Swapping side chains on a nanobody against a PadR family regulator

The target is a PadR family transcriptional regulator from Chishuiella sp.

Target sequence: MIDSQLYKGSLQPILLKLLQDNGKMYGYEMTQKIKLISNNQLEIKEGALYPALHKLEAQGIIEVEAEKIDGRIRKYYKLTEFGEKESVNRLQSIVNTLEQLQQLLQPQNI

Starting nanobody sequence: QVQLQESGGGLVQAGGSLRLSCAASGYTAKLYKRGWYRQAPGKEREFVAAIGVSGITNYADSVKGRFTISRDNAKNTVYLQMNSLKPEDTAVYYCAAWWVLSRTPDYWGQGTQVTVSS

Co-folded model of the target and the binder:
């Protein structure tokens, strides 16, 4: 079970990592990938997903491509050139935190 | 994608010093832990040293006090300063990179030979 307090504020970095690793994706695909990677322990609701994507789009970090598939419009999200570099900056803060926590939680602290 | 290239290997007398370099390419290289492994003929590849994203270092017991790992993020390069070299340090040295929570490296360099003569 994932602690919701530790998860809070991590959705944007998770989405950036997902796009960095997989290229363009549509929203449902993102939620299913996150669910799979987390062994079904993390289910991102549409009410959380799309506001986060909108904020990233407004910041110029991601862009939207609309495609018509079987008569339906599907929105794909991808990192912009700016977003590829900015995602590294935002992910670095998370990675630093994870490393520090790993160090602090090891039994060999002096 | 992270691509790694070692340099600085060679032949050195026991008691001597060598400095290995590992250049990385790719936007994401600074997100990874970096380190060195080595493989002597007929032996399994073994851990030598690692440096984390925040600069935390770890060393194998066999090299503590003799080897120093350092990181220059501006150049995407990691260094291994090897002092007081022994014939037992003879191996192919591999640069490695791995995600902070990975148990094994995600990316490897091609390797550079270090030979310490007695």
């Amino acid at each position: 079970m994932i602690d919701s307090q530790l998860y809070k504020g991590s959705l944007q970095p998770i989405l950036l990592k997902l796009l960095q690793d997989n290229g363009k994706m549509y929203g449902y695909e993102m939620t299913q990938k996150i669910k799979l990677i987390s062994n079904n322990q993390l289910e991102i609701k549409e009410g959380a997903l799309y506001p986060a994507l909108h904020k990233l789009e407004a910041q110029g970090i991601i862009e939207v491509e609309a495609e018509k598939i079987d008569g339906r419009i599907r929105k794909y999200y991808k990192l912009t050139e700016f977003g590829e570099k900015e995602s590294v900056n935002r992910l670095q803060s998370i990675v630093n935190t994870l490393e520090q926590l790993q160090q602090l939680l090891q039994p060999q602290n002096i | 994608q992270v691509q790694l290239q070692e340099s600085g290997g060679g032949l050195v007398q026991a008691g001597g010093s060598l400095r290995l370099s590992c250049a990385a390419s790719g936007y994401t290289a600074k997100l990874y832990k970096r380190g060195w492994y080595r493989q002597a003929p007929g032996k399994e590849r073994e851990f030598v040293a690692a440096i984390g994203v925040s600069g935390i270092t770890n060393y194998a017991d066999s090299v503590k006090g003799r080897f120093t790992i350092s990181r220059d993020n501006a150049k995407n390069t990691v260094y291994l300063q090897m002092n007081s070299l022994k014939p037992e340090d003879t191996a192919v040295y591999y640069c490695a990179a791995w995600w902070v929570l990975s148990r094994t490296p995600d990316y490897w360099g091609q390797g550079t030979q270090v030979t310490v003569s007695s």

Every structure and binding outcome described here is a computed prediction, and none was measured in an experiment.

Trial 1. L101G, in CDR3 (numbering is sequential along each chain), is predicted to diminish binding sharply. The comparison is always with the template, the best design so far, which here is the starting nanobody. Binder Leu101 only grazes target Gln102, yet with glycine the model cannot place the nanobody reliably. So faint a contact does not explain the loss, though added loop flexibility might contribute.

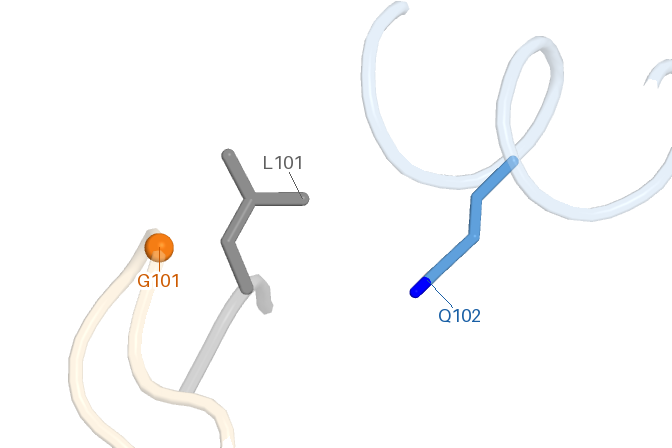
L101G overlaid on the template's pose near target Gln102, with the old side chain in gray, the new one in orange and target residues in blue. Throughout, dashed lines are the polar contacts of just the one model drawn; the text counts only contacts that most of the models share.

Trial 2. With I56F in CDR2, the nanobody is much less likely to bind, by the model. Binder Ile56 rests against target Gln103, while the phenylalanine variant has no dependable docking position. The larger, flat ring may be hard to accommodate in this template.

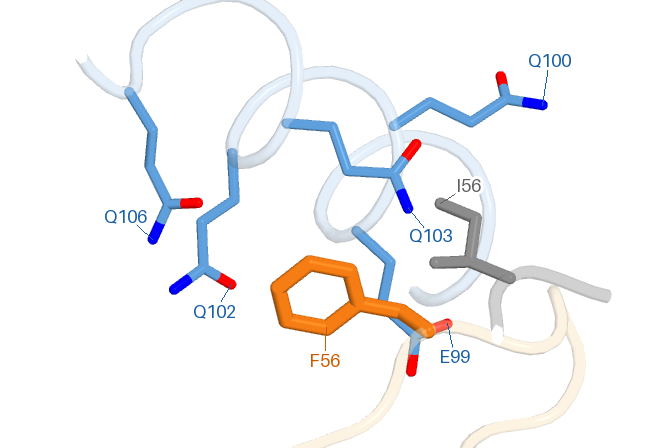
I56F, with target Glu99, Gln100, Gln102, Gln103 and Gln106.

Trial 3. G55L, also in CDR2, gives a far poorer predicted binder. Binder Gly55 lies just within reach of target Glu99, and with leucine no convincing complex forms. Glycine allows backbone angles that other residues resist, so this loop may rely on it to turn.

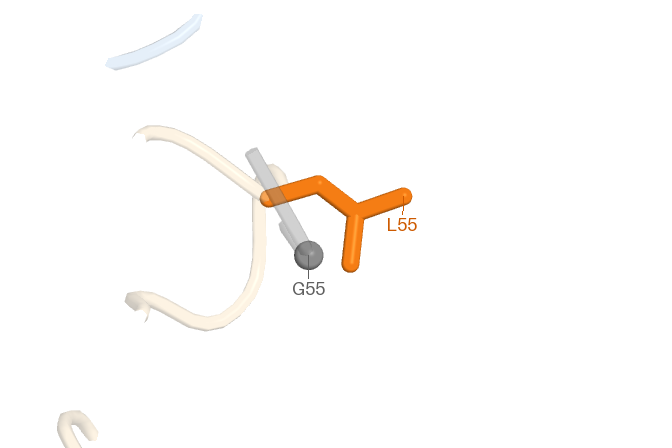
G55L, with no target residue near enough to be drawn.

Trial 4. T28N, in CDR1, is predicted to boost binding greatly. Binder Thr28 simply leans on target Gln20. Asparagine keeps that contact and adds a hydrogen bond, while the neighboring binder Tyr27 also settles against Gln20. Side-chain amides can both donate and accept hydrogen bonds, which probably makes asparagine a good partner for this glutamine. The T28N design becomes the template.

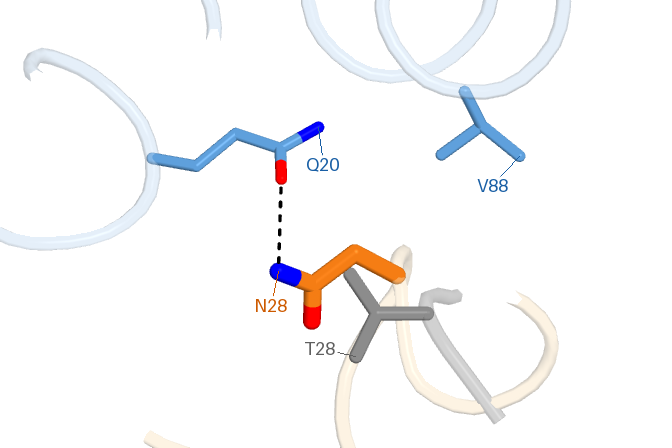
T28N, with target Gln20 and Val88.

Trial 5. V53L+S54A+L101Y is computed to be highly unfavorable. In the template's CDR2, Val53 sits against target Val95, the backbones of Val53 and Ser54 hydrogen-bond to target Glu99, and the serine hydroxyl bonds to it as well. Binder Leu101 skims target Leu98 and Gln102. The variant cannot be docked with confidence. Losing the hydroxyl or adding bulk could be responsible, but the swaps cannot be judged separately.

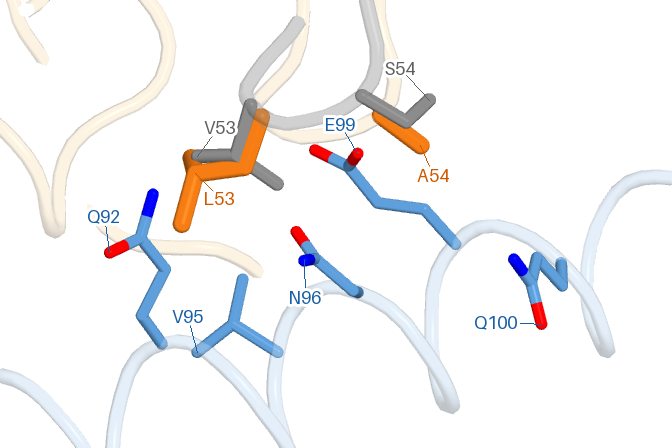
V53L and S54A, with target Gln92, Val95, Asn96, Glu99 and Gln100.

Trial 6. L31F+K33T+I56H, spanning CDR1 and CDR2, makes a much poorer predicted binder. Binder Phe31 keeps leucine's contacts with target Val88, Leu91 and Gln92 and extends to Lys17 and Gln20. Binder Thr33 stays marginal, His56 still meets target Gln103, and Lys30 picks up target Gln92. However, binder Asn28 loses target Gln20 entirely, and Tyr27 leaves target Val88. The new ring may displace its neighbors, though it is not tested alone.

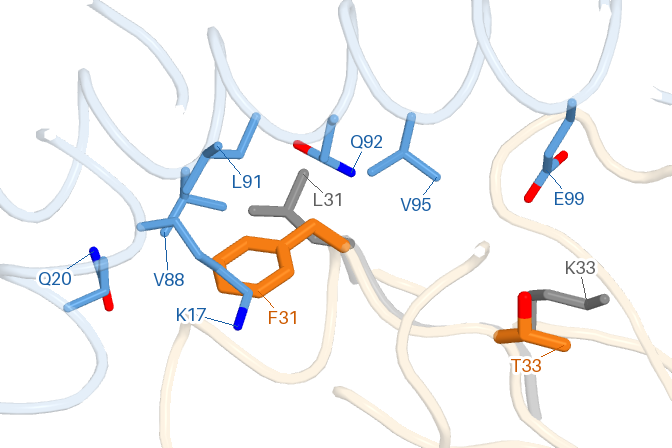
L31F and K33T, with target Lys17, Gln20, Val88, Leu91, Gln92 and Glu99.

Trial 7. W99M, in CDR3, is predicted to diminish binding severely. Binder Trp99 spans target Lys17 and Val95, whereas methionine makes no lasting contact. The effect reaches CDR1, where Tyr27 and Asn28 both let go of target Gln20. The broad indole ring probably braces the interface in a way that a slim, flexible chain cannot.

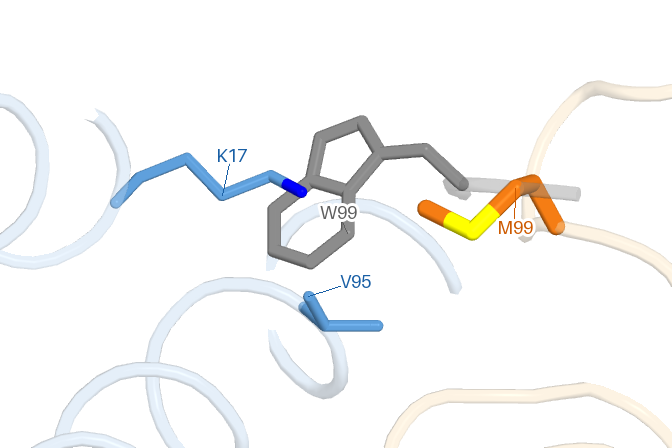
W99M, with target Lys17 and Val95.

Trial 8. Y27W+Y32A+S54A, in CDR1 and CDR2, is less likely to bind, by the model. Binder Tyr27 lies against target Gln20, Glu84 and Val88, while Trp27 meets Lys17, Gln20 and Leu91 and hydrogen-bonds to Asp21. Binder Ala32 has no stable contact, and Ala54 trades serine's hydrogen bonds to target Glu99 for contact with Asn96. The nanobody shifts, making new contacts with target Lys17 and Gln92 but pulling its Asn28 off Gln20 and its Leu31 off Val88. The gains apparently do not repay the losses.

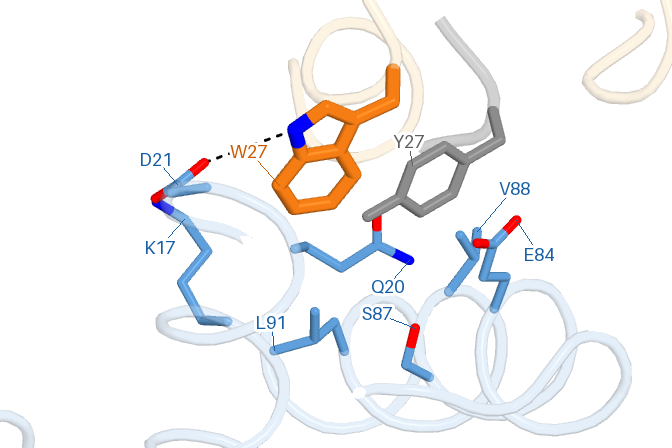
Y27W, with target Lys17, Gln20, Asp21, Glu84, Val88 and Leu91.

Trial 9. The CDR1 swap K30L is computed to be unfavorable. Lysine and leucine both touch target Val88, so the visible differences lie nearby. Binder Tyr27 moves from target Gln20 and Glu84 to Lys85, and binder Asn28 loses its hydrogen bond to Gln20. A swap can preserve its own contact and still disturb its neighbors, which is the likely cost here.

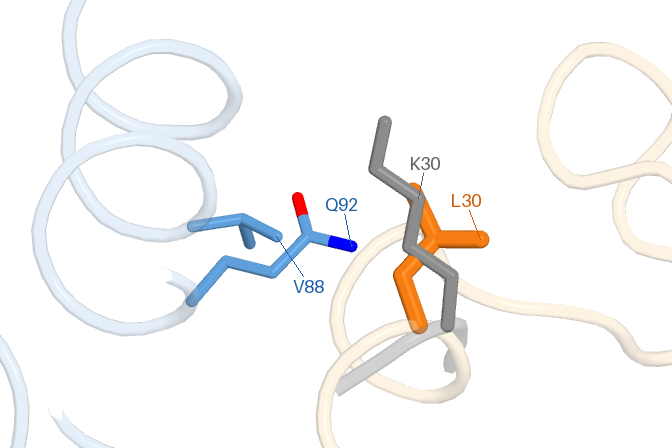
K30L, with target Val88 and Gln92.

Trial 10. L31W leaves the nanobody far less likely to bind, by the model. In CDR1, Leu31 nestles among target Val88, Leu91 and Gln92, and with tryptophan no reliable arrangement emerges. Together with the phenylalanine variant in trial 6, this suggests that the largely nonpolar patch suits leucine better than a large ring.

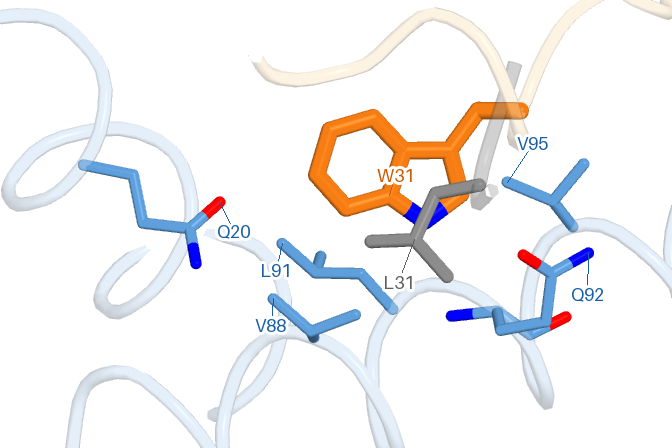
L31W, with target Gln20, Val88, Leu91, Gln92 and Val95.

Trial 11. K33G+G52L+S54F is predicted to diminish binding heavily. All three binder positions lie near target Glu99: Lys33 and Gly52 brush it, and Ser54 hydrogen-bonds to it. The variant's placement is too uncertain to show new contacts. Crowding in CDR2 is plausible, but no single swap can be blamed.

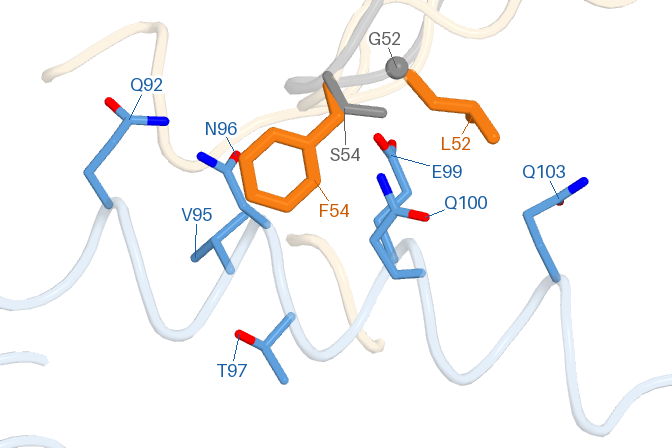
S54F and G52L overlaid on the template's pose, with target Val95, Asn96, Glu99 and Gln100.

Trial 12. L101G, now on the template carrying T28N, leaves predicted binding essentially unchanged. Binder Leu101 has only glancing contact with target Leu98 and Gln102, and glycine still grazes Gln102. The leucine seems dispensable here, in contrast to trial 1, so a swap's computed effect can depend on the rest of the sequence. The template keeps Leu101.

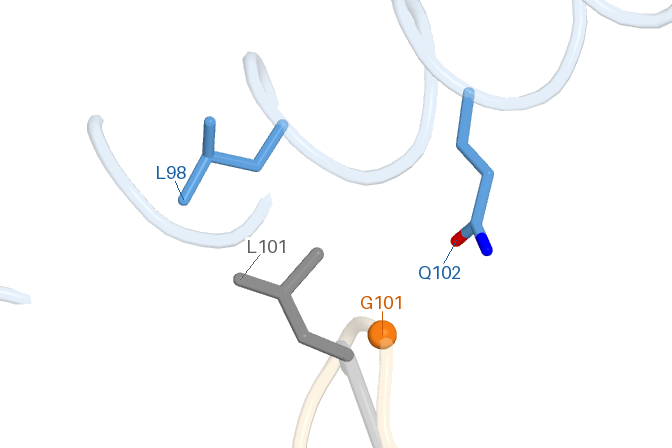
L101G, with target Leu98 and Gln102.

Trial 13. Y32R+G52R+G55S yields a far poorer predicted binder. Binder Tyr32 is at the fringe of target Lys17 and Asp21, and both CDR2 glycines are at the fringe of target Glu99. Arginines might seem suited to those acidic residues, but the model finds no trustworthy complex. Their bulk, or the loss of the glycines, may outweigh any attraction.

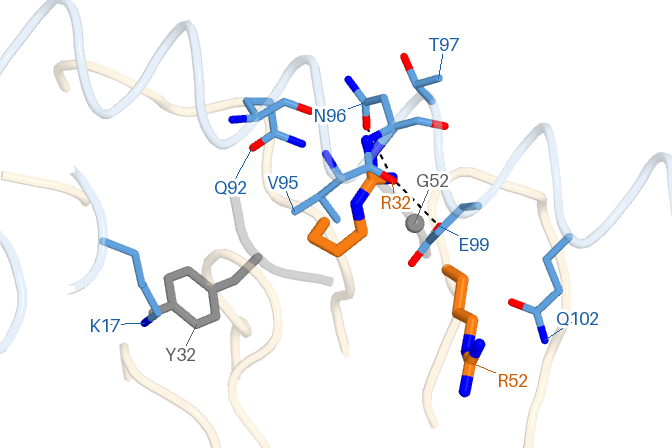
Y32R and G52R, with target Lys17, Val95, Asn96, Glu99 and Gln102.

Trial 14. G55F is computed to be unfavorable. Like binder Gly55, phenylalanine scarcely reaches target Glu99, so the contacts do not explain the decline. As in trial 3, the cause may lie in the shape of the CDR2 backbone.

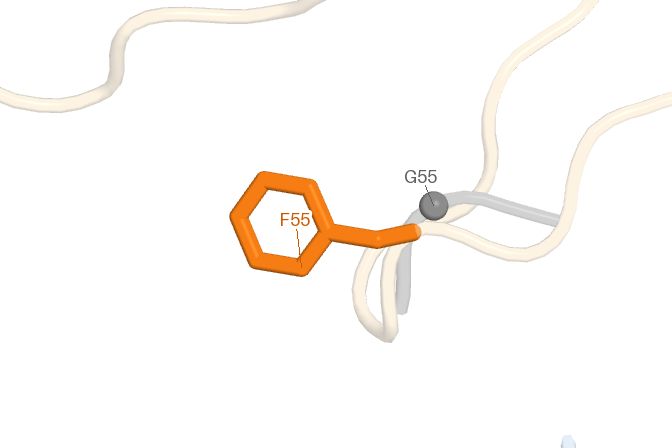
G55F, with no target residue close enough to appear.

Trial 15. With W99Q, binding is much less likely, by the model. The binder loses the ring that lies against target Lys17 and Val95, and no longer docks in a well-defined way. Since nonpolar methionine and polar glutamine both fare badly, tryptophan's size and flat shape are probably what matter.

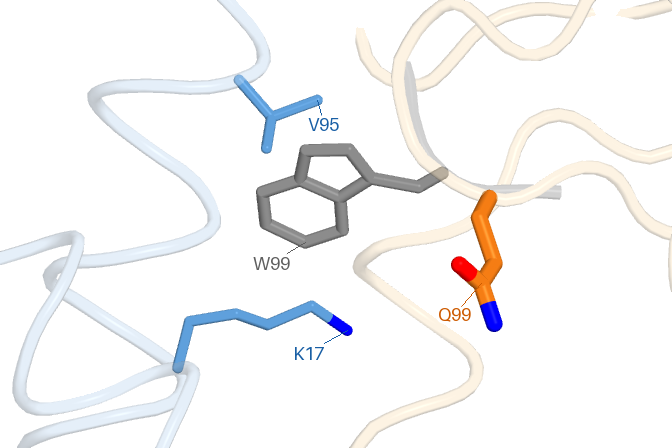
W99Q, with target Lys17 and Val95.

Trial 16. Y32D, in CDR1, is predicted to diminish binding greatly. Binder Tyr32 only brushes target Lys17 and Asp21, yet the aspartate variant cannot be positioned reliably. Repulsion from Asp21 is possible. The ring may also support the binder's own loops, which would fit the losses when alanine or arginine replaces it in combined swaps.

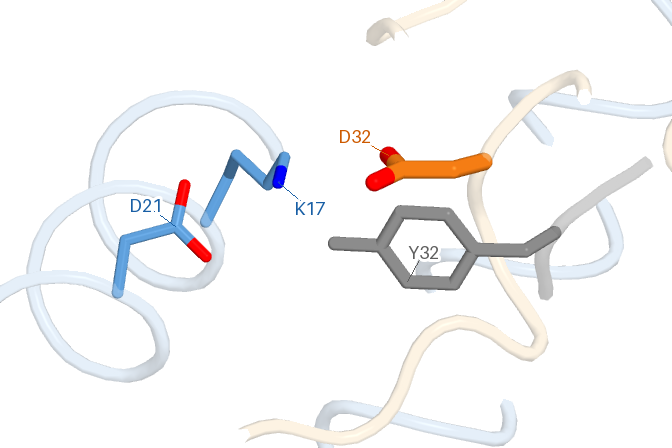
Y32D, with target Lys17 and Asp21.

Trial 17. S54I, in CDR2, gives a better predicted binder. Binder Ser54 hydrogen-bonds to target Glu99 through both backbone and hydroxyl. Isoleucine keeps the backbone bond and lays its side chain against target Asn96, Glu99 and Gln100. Even polar residues offer carbon surfaces, and covering them appears to be worth more than the lost hydroxyl bond. S54I joins T28N in the template.

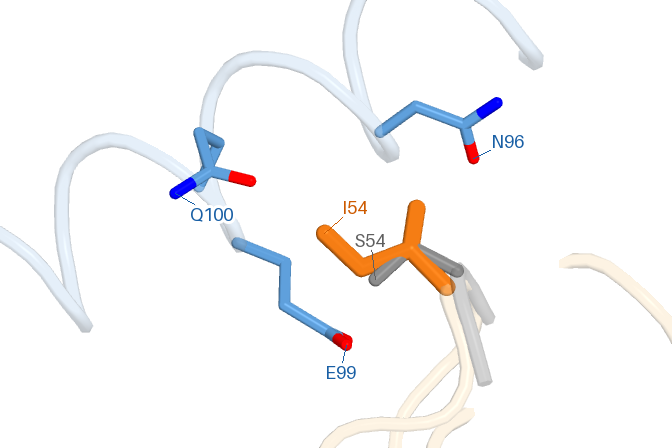
S54I, with target Asn96, Glu99 and Gln100.

Trial 18. K33F+I56F+L101G, with a swap in each CDR, is computed to be favorable. Binder Phe33 presses against target Glu99, which lysine hardly reached. Binder Phe56 retains isoleucine's contacts with target Glu99 and Gln103, adds Gln100 and forms a backbone hydrogen bond to Glu99. In exchange, binder Gly101 gives up target Leu98, and binder Val100 loses its contact with Glu99 and its backbone bond to Gln102. Fuller coverage around Glu99 may explain the gain, but the credit belongs to the set, since neither I56F nor L101G helps alone on earlier templates. All three swaps enter the template.

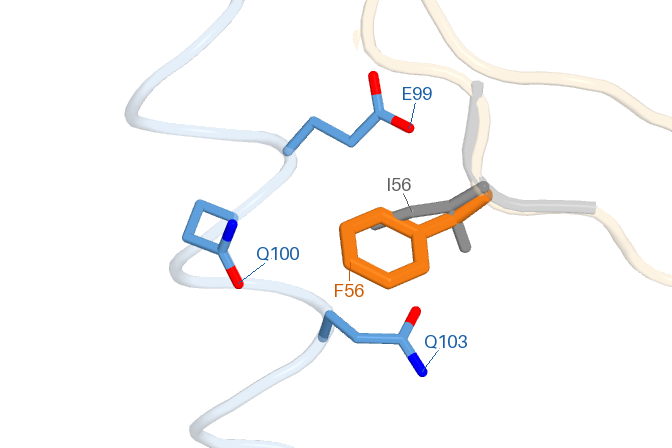
I56F, with target Glu99, Gln100 and Gln103.

Trial 19. Y27D, in CDR1, is predicted to diminish binding steeply. Binder Tyr27 rests on target Gln20, Glu84 and Val88. Aspartate gives up those contacts and puts a negative charge beside Glu84, while the binder's framework Gln1 loses its hydrogen bond to the backbone of target Asp21. Lost surface and charge repulsion probably both contribute, and the template keeps Tyr27.

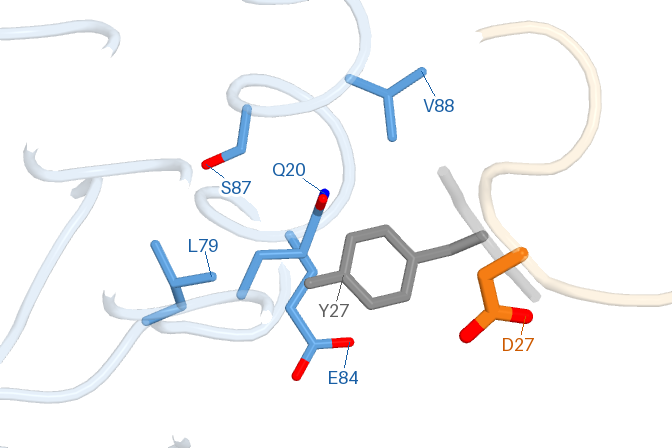
Y27D, with target Gln20, Leu79, Glu84, Ser87 and Val88.

The best design overall is the template from trial 18, carrying T28N+K33F+S54I+I56F+L101G. It is a far better predicted binder than the starting nanobody, although its interface is modelled with only moderate confidence.

Final sequence: QVQLQESGGGLVQAGGSLRLSCAASGYNAKLYFRGWYRQAPGKEREFVAAIGVIGFTNYADSVKGRFTISRDNAKNTVYLQMNSLKPEDTAVYYCAAWWVGSRTPDYWGQGTQVTVSS

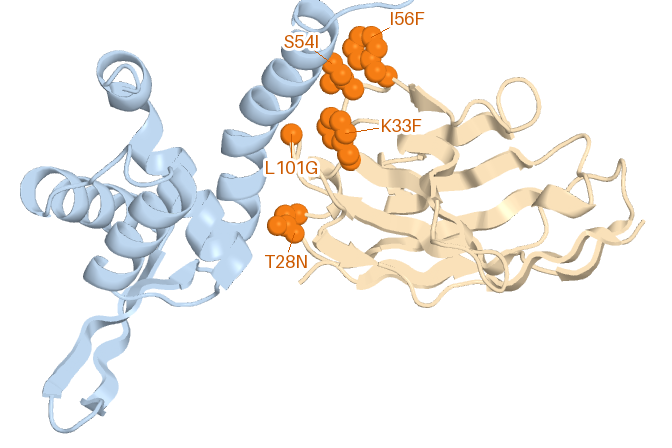
The whole final complex, with the target in pale blue, the binder in pale orange and the side chains that differ from the start as orange spheres.

Against this target, the predictions favor a CDR1 that fits closely around target Gln20 and Val88. That means tyrosine at binder position 27, a hydrogen-bonding asparagine at 28, lysine in preference to leucine at 30, and a leucine-sized side chain at 31 for the patch formed by target Val88, Leu91 and Gln92. In CDR3 they favor the broad ring of Trp99 across target Lys17 and Val95. Binder Val100 covers target Val95 and Leu98 beside it, though no alternative is tested there.

Around target Glu99, the predictions favor backbone hydrogen bonds from binder positions 53, 54 and 56, surrounded by nonpolar side chains that lie along the helix from target Val95 to Gln103. Isoleucine at binder position 54 is computed to help as a single swap, whereas phenylalanines at 33 and 56 are supported only together and alongside Gly101.

The predictions argue against acidic residues at binder positions 27 and 32, large rings at 31, smaller side chains at 99, and replacing Gly55. Variants that enlarge binder Gly52 also fare badly, though always in company with other swaps. Finally, they favor protecting the hydrogen bond from binder Asn28 to target Gln20: every variant seen to break it is a poorer predicted binder, whatever contacts it gains elsewhere.